# Side-chain substitutions in a nanobody against a bacterial phosphatase

The target is a protein serine/threonine phosphatase from Gammaproteobacteria: MRYLSSGFTHRGGTRNHNEDAYLDVGDRGIWVVADGMGGYQAGDVASQLICDTVDSEIRKKDSGKFSVNDLESALLLSNQKIRDYGIRFLDDQTVGSTVVALMMQGRQFHLFWVGDSRCYLAREGRIRQLSKDHSQVAEMVEQGLLDEAEAESHPLSHVITRAVGVDDELRPDYLSGEVKEGDIFLICSDGISKEFNQEELNAFLSVGELEDAGRAIMHSALVKKSKDNITCILVKAELDCYAGFSGENGDDVTIPIYSR

The starting binder is a 124-residue nanobody: QVQLVESGGGLVQPGGSLRLSCAASGFTSGNYIMGWFRQDPGKEREFVAALDWRFGNTAYADSVKGRFTISRDNAKNTLYLQMNNPKPEDTAVYYCARLYYVSVDYPDDPDDYWGQGTQVTVSS

Folding the sequences together gives this model.
Amino acid sequence: MRYLSSGFTHRGGTRNHNEDAYLDVGDRGIWVVADGMGGYQAGDVASQLICDTVDSEIRKKDSGKFSVNDLESALLLSNQKIRDYGIRFLDDQTVGSTVVALMMQGRQFHLFWVGDSRCYLAREGRIRQLSKDHSQVAEMVEQGLLDEAEAESHPLSHVITRAVGVDDELRPDYLSGEVKEGDIFLICSDGISKEFNQEELNAFLSVGELEDAGRAIMHSALVKKSKDNITCILVKAELDCYAGFSGENGDDVTIPIYSR
Amino acid sequence: QVQLVESGGGLVQPGGSLRLSCAASGFTSGNYIMGWFRQDPGKEREFVAALDWRFGNTAYADSVKGRFTISRDNAKNTLYLQMNNPKPEDTAVYYCARLYYVSVDYPDDPDDYWGQGTQVTVSS
Repeated sequence: MRYLSSGFTHRGGTRNHNEDAYLDVGDRGIWVVADGMGGYQAGDVASQLICDTVDSEIRKKDSGKFSVNDLESALLLSNQKIRDYGIRFLDDQTVGSTVVALMMQGRQFHLFWVGDSRCYLAREGRIRQLSKDHSQVAEMVEQGLLDEAEAESHPLSHVITRAVGVDDELRPDYLSGEVKEGDIFLICSDGISKEFNQEELNAFLSVGELEDAGRAIMHSALVKKSKDNITCILVKAELDCYAGFSGENGDDVTIPIYSR
Repeated sequence: QVQLVESGGGLVQPGGSLRLSCAASGFTSGNYIMGWFRQDPGKEREFVAALDWRFGNTAYADSVKGRFTISRDNAKNTLYLQMNNPKPEDTAVYYCARLYYVSVDYPDDPDDYWGQGTQVTVSS
């Protein structure tokens, strides 16, 4: 099994700054999206610290030696680094970020998340959300206080309940499962998920090449004048058992794309 | 790999000034913190000042606030420490560092990179 990926980020239609960050280390099967929050560009620092910490921890290990436990530890370390930064450089100002981290090991996916950035799986013409938002409206729906159909338009729809860098102890949620040929994973910040429902996202992912799908999502969000930063990574699973058509390294190589 | 070369140390009189330089090479992209630490023989290394290379935020030890200024030259990949109005207690070996982590309590991280140090001596 090999994985193709393409990552995209933009400040959005109305924002002057981009506080989102992403990491694409597809040659190691690891992808991260982080949506930063805080005043005075503190969100930029938080989201970038997550991506930089994960990247640094990956690079400390030889190829194939970075484990799922190492990924979790890197996220916990980023939590400490964000808190220490706030104390040292920002007069103890609270800063934070969401995270969604996807890792592949063979035919298994591993997903960690904190906050309301999301991971979707498109499989066999259907899309579903794998992550569960850490948001006030999601908690209200779970408690029966709000219908799921009303959650997106609710006045509190933007309020998250968990973030990296806010609490001393970070406990990311976790999910794992089997990867099948043709699976497409979409990991994104809420600037994507607030602009498009699942049917619209599924339609984008059903058309052609992975990069074209990502460009279409980004361009459509900009046409809608998205109010938030917009970031996504698309990851497609392919079998390599007939590598005679694709060559040994040409289709398996993912070019890393870092947010600036 | 990351290489850090300090210069500019020497003898200075109280109330004078001295500027330390740290030429850096071998950087990778991303967030990193550059800083100055100092150490007397037989004592633990002490934090002096730090600068977030990407975002420009700075931090200082209380003992040097208002007297020392950390700065950078992006074109030369060089970190500076301007030491104004030095005191005899500022006498130490000064080290340039690239820090991957900024713990308030414990700035030691095995992934930090250190220069070889430059001696600053403040007379009498």

The site is mostly helical. One stretch of the target runs from Asp44 to Lys60 and is rich in polar and charged side chains. Another, from Leu77 to Leu90, mixes charges with the aromatic rings of Tyr85 and Phe89.

All structures and binding outcomes here are computed, and none has been tested by experiment. Each mutant is compared with its parent, the best design up to that point. Residues are numbered sequentially along each chain, without an antibody numbering scheme.

## D52F

Binder Asp52, in CDR2, lies against target Tyr85 and hydrogen-bonds to it. The sequence containing D52F is predicted to bind far more loosely, and no reliable complex emerges. Phenylalanine cannot make the hydrogen bond, which is a likely cause.

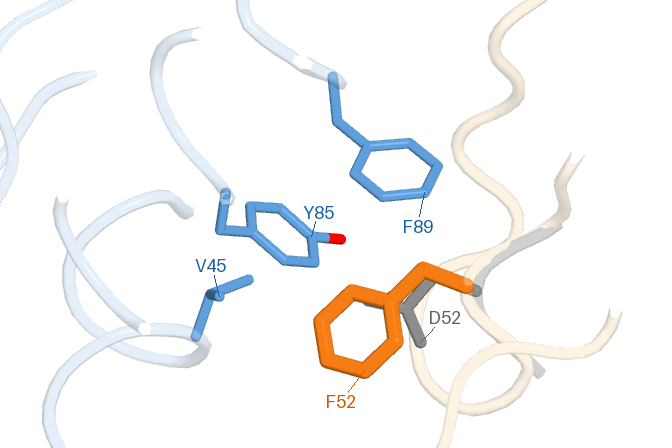
D52F laid onto the parent's pose near target Val45, Tyr85 and Phe89, with the old side chain gray, the new one orange and target residues blue. Dashes in these pictures mark polar contacts in a single prediction; only those that persist from model to model count as bonds in the text.

## N31D + R54S

Binder Asn31, in CDR1, grazes target Gln48 and Asp52, while Arg54, in CDR2, packs against Gln48 and hydrogen-bonds to it. Versus the parent, N31D + R54S binds about equally well in the prediction. Neither new residue holds a steady contact, so the original contacts appear dispensable. The parent is retained.

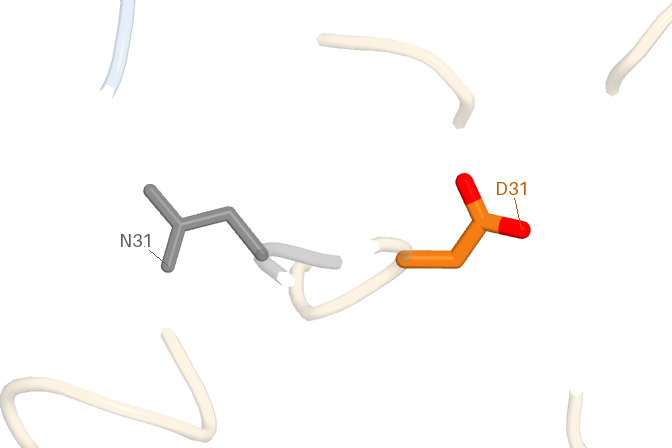
N31D, with the old binder laid onto the new pose and no target residue close enough to draw.

## Y100F

Binder Tyr100, in CDR3, rests on target Ser56 and forms a hydrogen bond with it. As a result of Y100F, predicted affinity decreases. The ring still meets Ser56, but the bond is gone, suggesting that tyrosine's polar tip is useful on this polar helix.

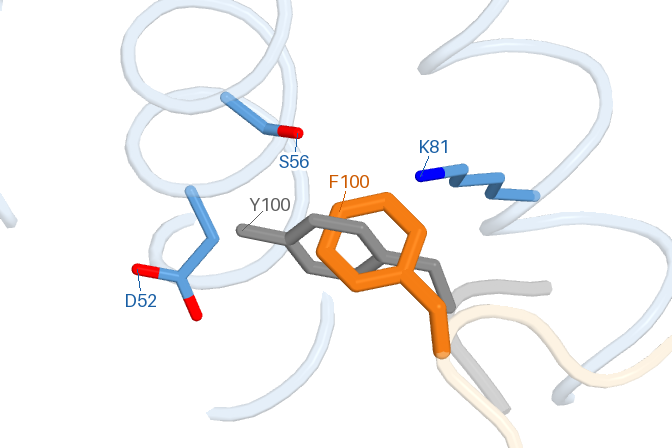
Y100F with target Asp52, Ser56 and Lys81.

## Y100R

Arginine now replaces the same tyrosine beside target Ser56. The sequence containing Y100R is modelled as binding with roughly unchanged tightness. Arg100 gives up the packing but keeps a hydrogen bond to Ser56, so a long polar side chain can apparently stand in for the ring here. Tyr100 stays in the parent.

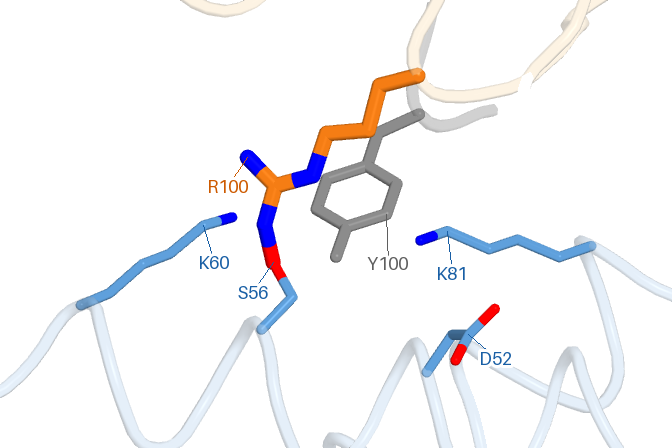
Y100R with target Asp52, Ser56, Lys60 and Lys81.

## D52V

Valine replaces binder Asp52, the hydrogen-bond partner of target Tyr85. Versus the parent, D52V is predicted to bind far worse, again without a dependable pose. A small and a large hydrophobic residue fare alike, which points to lost polar chemistry more than to size.

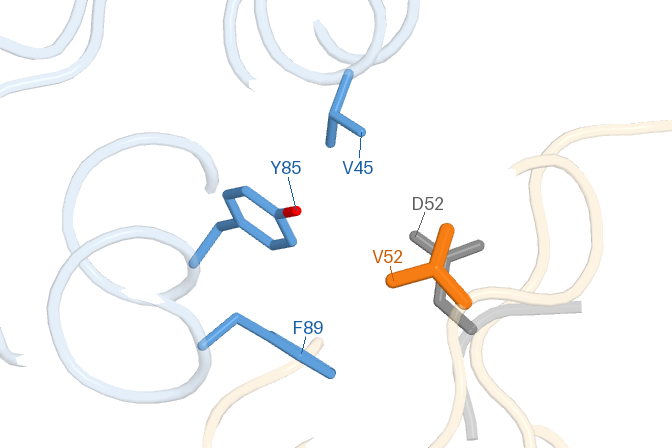
D52V with target Val45, Tyr85 and Phe89.

## V102L + S103A

In CDR3, binder Val102 packs against target Phe89, and Ser103 against target Asp84. As a result of V102L + S103A, computed affinity increases, and this mutant becomes the parent.

Leu102 touches both Arg88 and Phe89, the backbone of Ala103 hydrogen-bonds to Arg88, and binder Val104 gains contact with Asp84. Leucine's extra reach and a better-seated loop are plausible reasons, but neither substitution is tested alone.

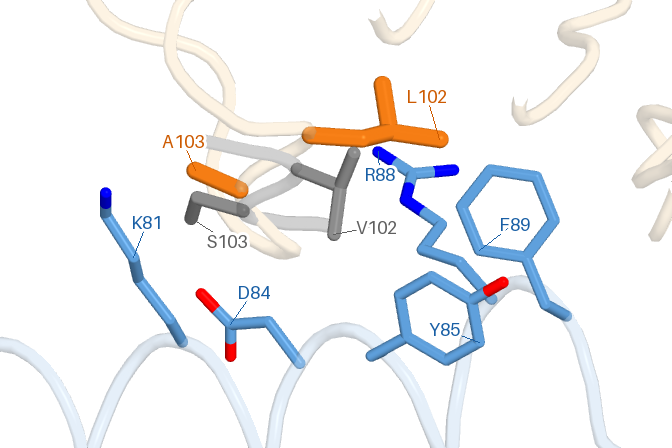
V102L + S103A with target Lys81, Asp84, Tyr85, Arg88 and Phe89.

## Y100R + D111N

In the new parent, binder Tyr100 packs against target Ser56 and Lys81 and hydrogen-bonds to Glu57 and Lys81. Binder Asp111, also in CDR3, forms a salt bridge with target Lys60. The sequence containing Y100R + D111N is expected to bind more loosely.

Arg100 only brushes Ser56, and Asn111 has no lasting contact. Binder residues 103 and 104 also lose their backbone bonds to Arg88, and Val104 leaves Asp84. Both substitutions make the loop more positive near two target lysines, which may be unfavorable. Y100R was tolerated in a different parent, so the loss cannot be assigned to D111N alone.

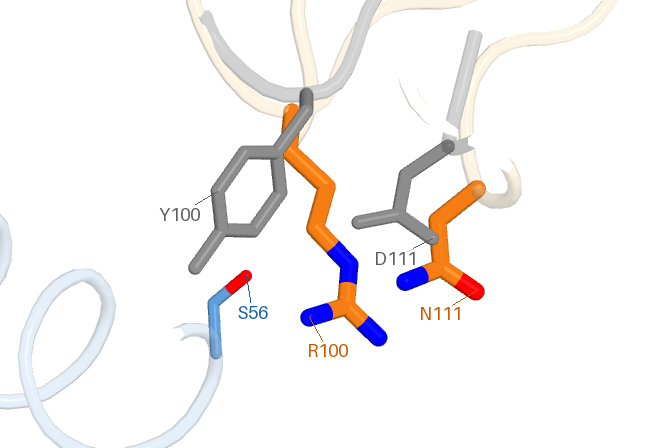
Y100R from Y100R + D111N beside target Ser56, with the old binder laid onto the new pose.

## Y100F in the V102L + S103A parent

This substitution removes the hydroxyl from binder Tyr100, which now bonds to target Glu57 and Lys81. Versus the parent, Y100F binds far worse in the model. Phe100 still packs against Ser56 and Lys81 but makes neither hydrogen bond. The penalty exceeds the earlier one, perhaps because the hydroxyl now serves charged partners.

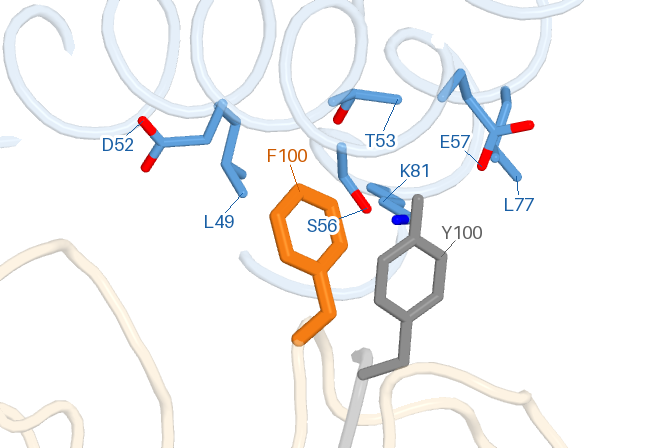
Y100F with target Leu49, Asp52, Thr53, Ser56, Glu57, Leu77 and Lys81.

## F55Y

Binder Phe55, in CDR2, lies against target Asp44 and Val45. With F55Y, predicted affinity holds about steady. Tyr55 keeps the same contacts, and its hydroxyl finds no evident partner. Elsewhere, binder Asn31 gains contact with target Asp52, while binder Arg54 loses its bond to Gln48. The parent keeps Phe55.

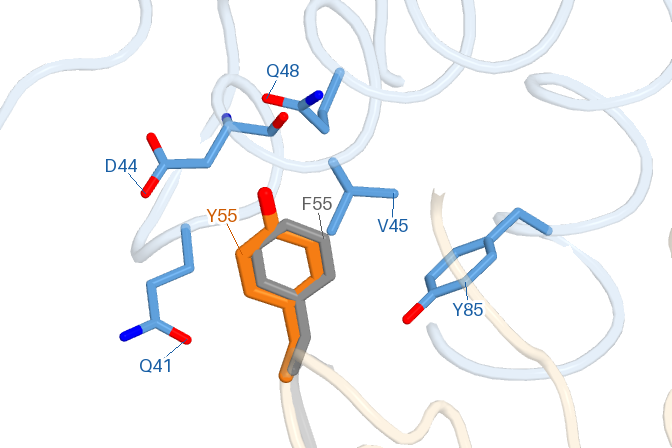
F55Y with target Gln41, Asp44, Val45, Gln48 and Tyr85.

## Y101W

Binder Tyr101, in CDR3, packs against target Leu77 and Lys81. The sequence containing Y101W is predicted to bind more tightly and becomes the parent.

Trp101 keeps both contacts and also packs against and hydrogen-bonds to Asp84. The indole probably suits this spot because it combines a broad nonpolar face with an NH donor. Binder Asn31 also gains contact with target Asp52, and Tyr100 with Lys60, although the bonds from Arg54 to Gln48 and from the Val104 backbone to Arg88 are lost.

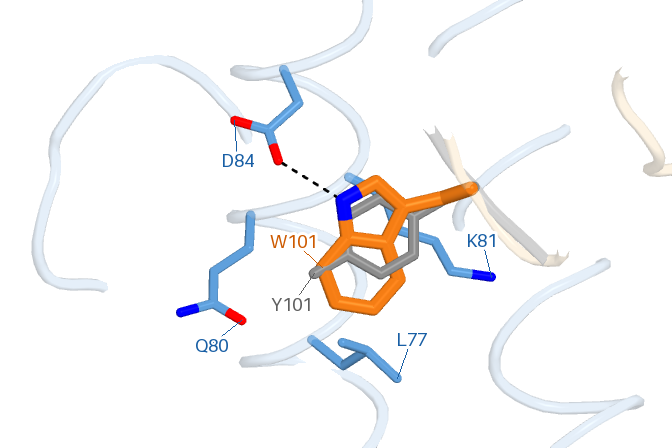
Y101W with target Leu77, Gln80, Lys81 and Asp84.

## D109N

Binder Asp109, in CDR3, has no persistent contact with the target. Versus the parent, D109N is computed to bind better, and it is carried forward. Asn109 makes no steady contact either, so the contacts do not explain the gain. Removing a negative charge might affect the loop's shape or its long-range electrostatics.

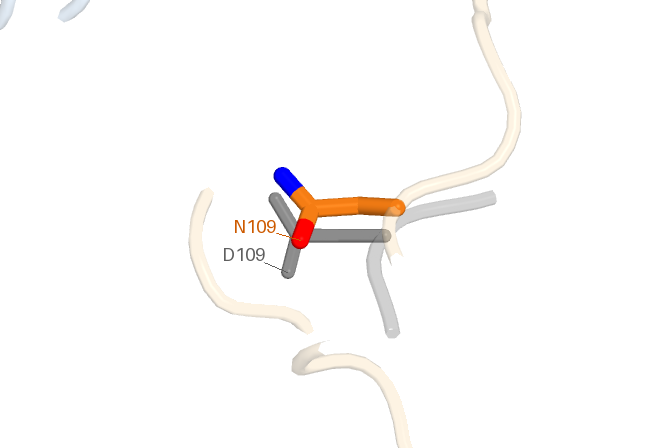
D109N, with no target residue near enough to be drawn.

## V104L

Binder Val104 packs against target Asp84 and Ile87, and its backbone now hydrogen-bonds to Asp84. After V104L, modelled affinity is essentially unchanged. Leu104 adds contact with Arg88 but lacks the backbone bond, and the two effects may cancel. Val104 is kept.

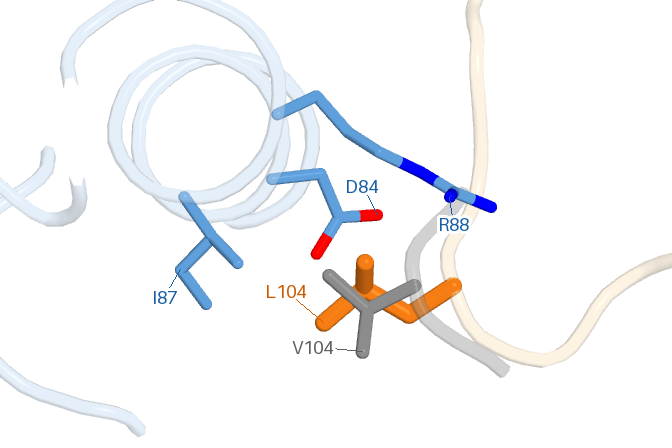
V104L with target Asp84, Ile87 and Arg88.

## Y100H

Binder Tyr100 now touches target Ser56, Leu77 and Lys81 and hydrogen-bonds to Glu57. The sequence containing Y100H binds more loosely in the prediction. His100 makes a hydrogen bond to Lys81 but loses the packing and the link to Glu57. Polarity alone seems insufficient, and histidine may be too short to reach the helix bearing Ser56 and Glu57.

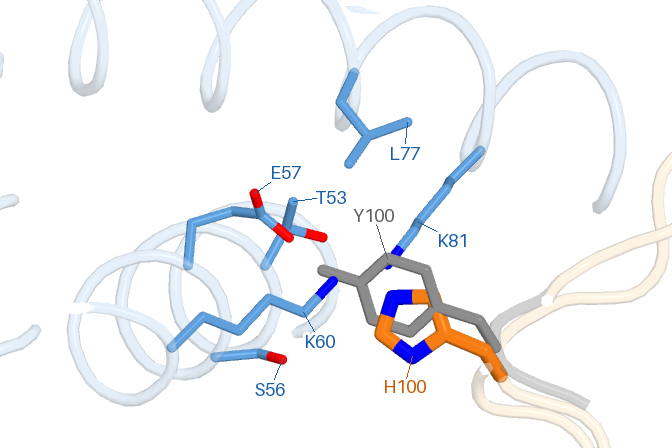
Y100H with target Thr53, Ser56, Glu57, Lys60, Leu77 and Lys81.

## F55R + N57G

In CDR2, binder Phe55 covers target Asp44, Val45 and Gln48, while Asn57 hydrogen-bonds to Tyr85 and packs against Phe89. Versus the parent, F55R + N57G is predicted to bind far worse.

Arg55 touches Val45 and Leu49 and forms a salt bridge with target Asp52, but Gly57 scarcely reaches Tyr85 or Phe89. Binder Ala50 loses contact with Phe89 and Arg54 with Gln48, while Trp101 trades Leu77 for Leu49 and Tyr85. The new salt bridge apparently cannot offset this rearrangement, though the shares of the two substitutions remain unknown.

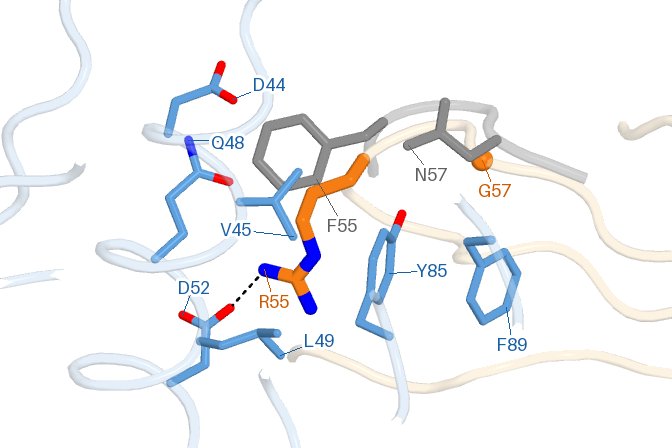
F55R + N57G with target Asp44, Val45, Gln48, Leu49, Asp52, Tyr85 and Phe89.

## The resulting design

The best design carries Y101W + V102L + S103A + D109N, all in CDR3. It is predicted to bind far better than the starting nanobody, with a confidently modelled interface.

Its sequence is: QVQLVESGGGLVQPGGSLRLSCAASGFTSGNYIMGWFRQDPGKEREFVAALDWRFGNTAYADSVKGRFTISRDNAKNTLYLQMNNPKPEDTAVYYCARLYWLAVDYPDNPDDYWGQGTQVTVSS

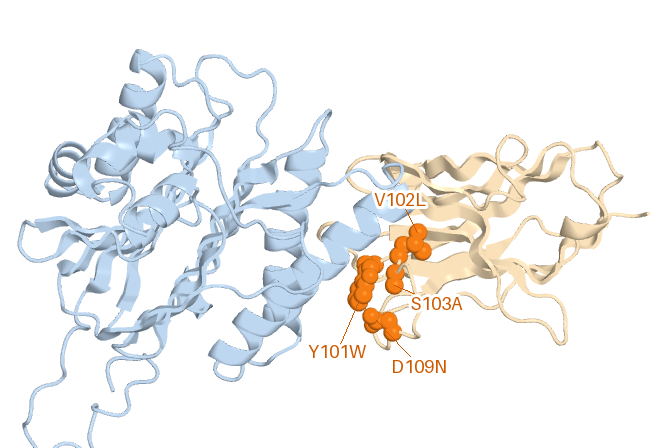
The final complex, with the target pale blue, the binder pale orange and the substituted side chains as orange spheres.

## What the target asks of a binder

The predictions favor a binder that surrounds target Tyr85 and Phe89. Binder Asp52 and Asn57 hydrogen-bond to the tyrosine, while Ile33, Ala50, Ala59 and Leu102 give the phenylalanine nonpolar company. Along CDR3, they favor tyrosine at 100, with its reach and polar tip, and tryptophan at 101 against target Leu77, Lys81 and Asp84. Leu102 with Ala103 suits target Arg88, Asp111 pairs with target Lys60, and asparagine is preferred to aspartate at 109 for reasons that are unclear.

There is latitude at binder positions 31 and 54, for either phenylalanine or tyrosine at 55, and for valine or leucine at 104. The models disfavor hydrophobic replacements for binder Asp52, phenylalanine or histidine at 100, and the pairs Y100R + D111N and F55R + N57G.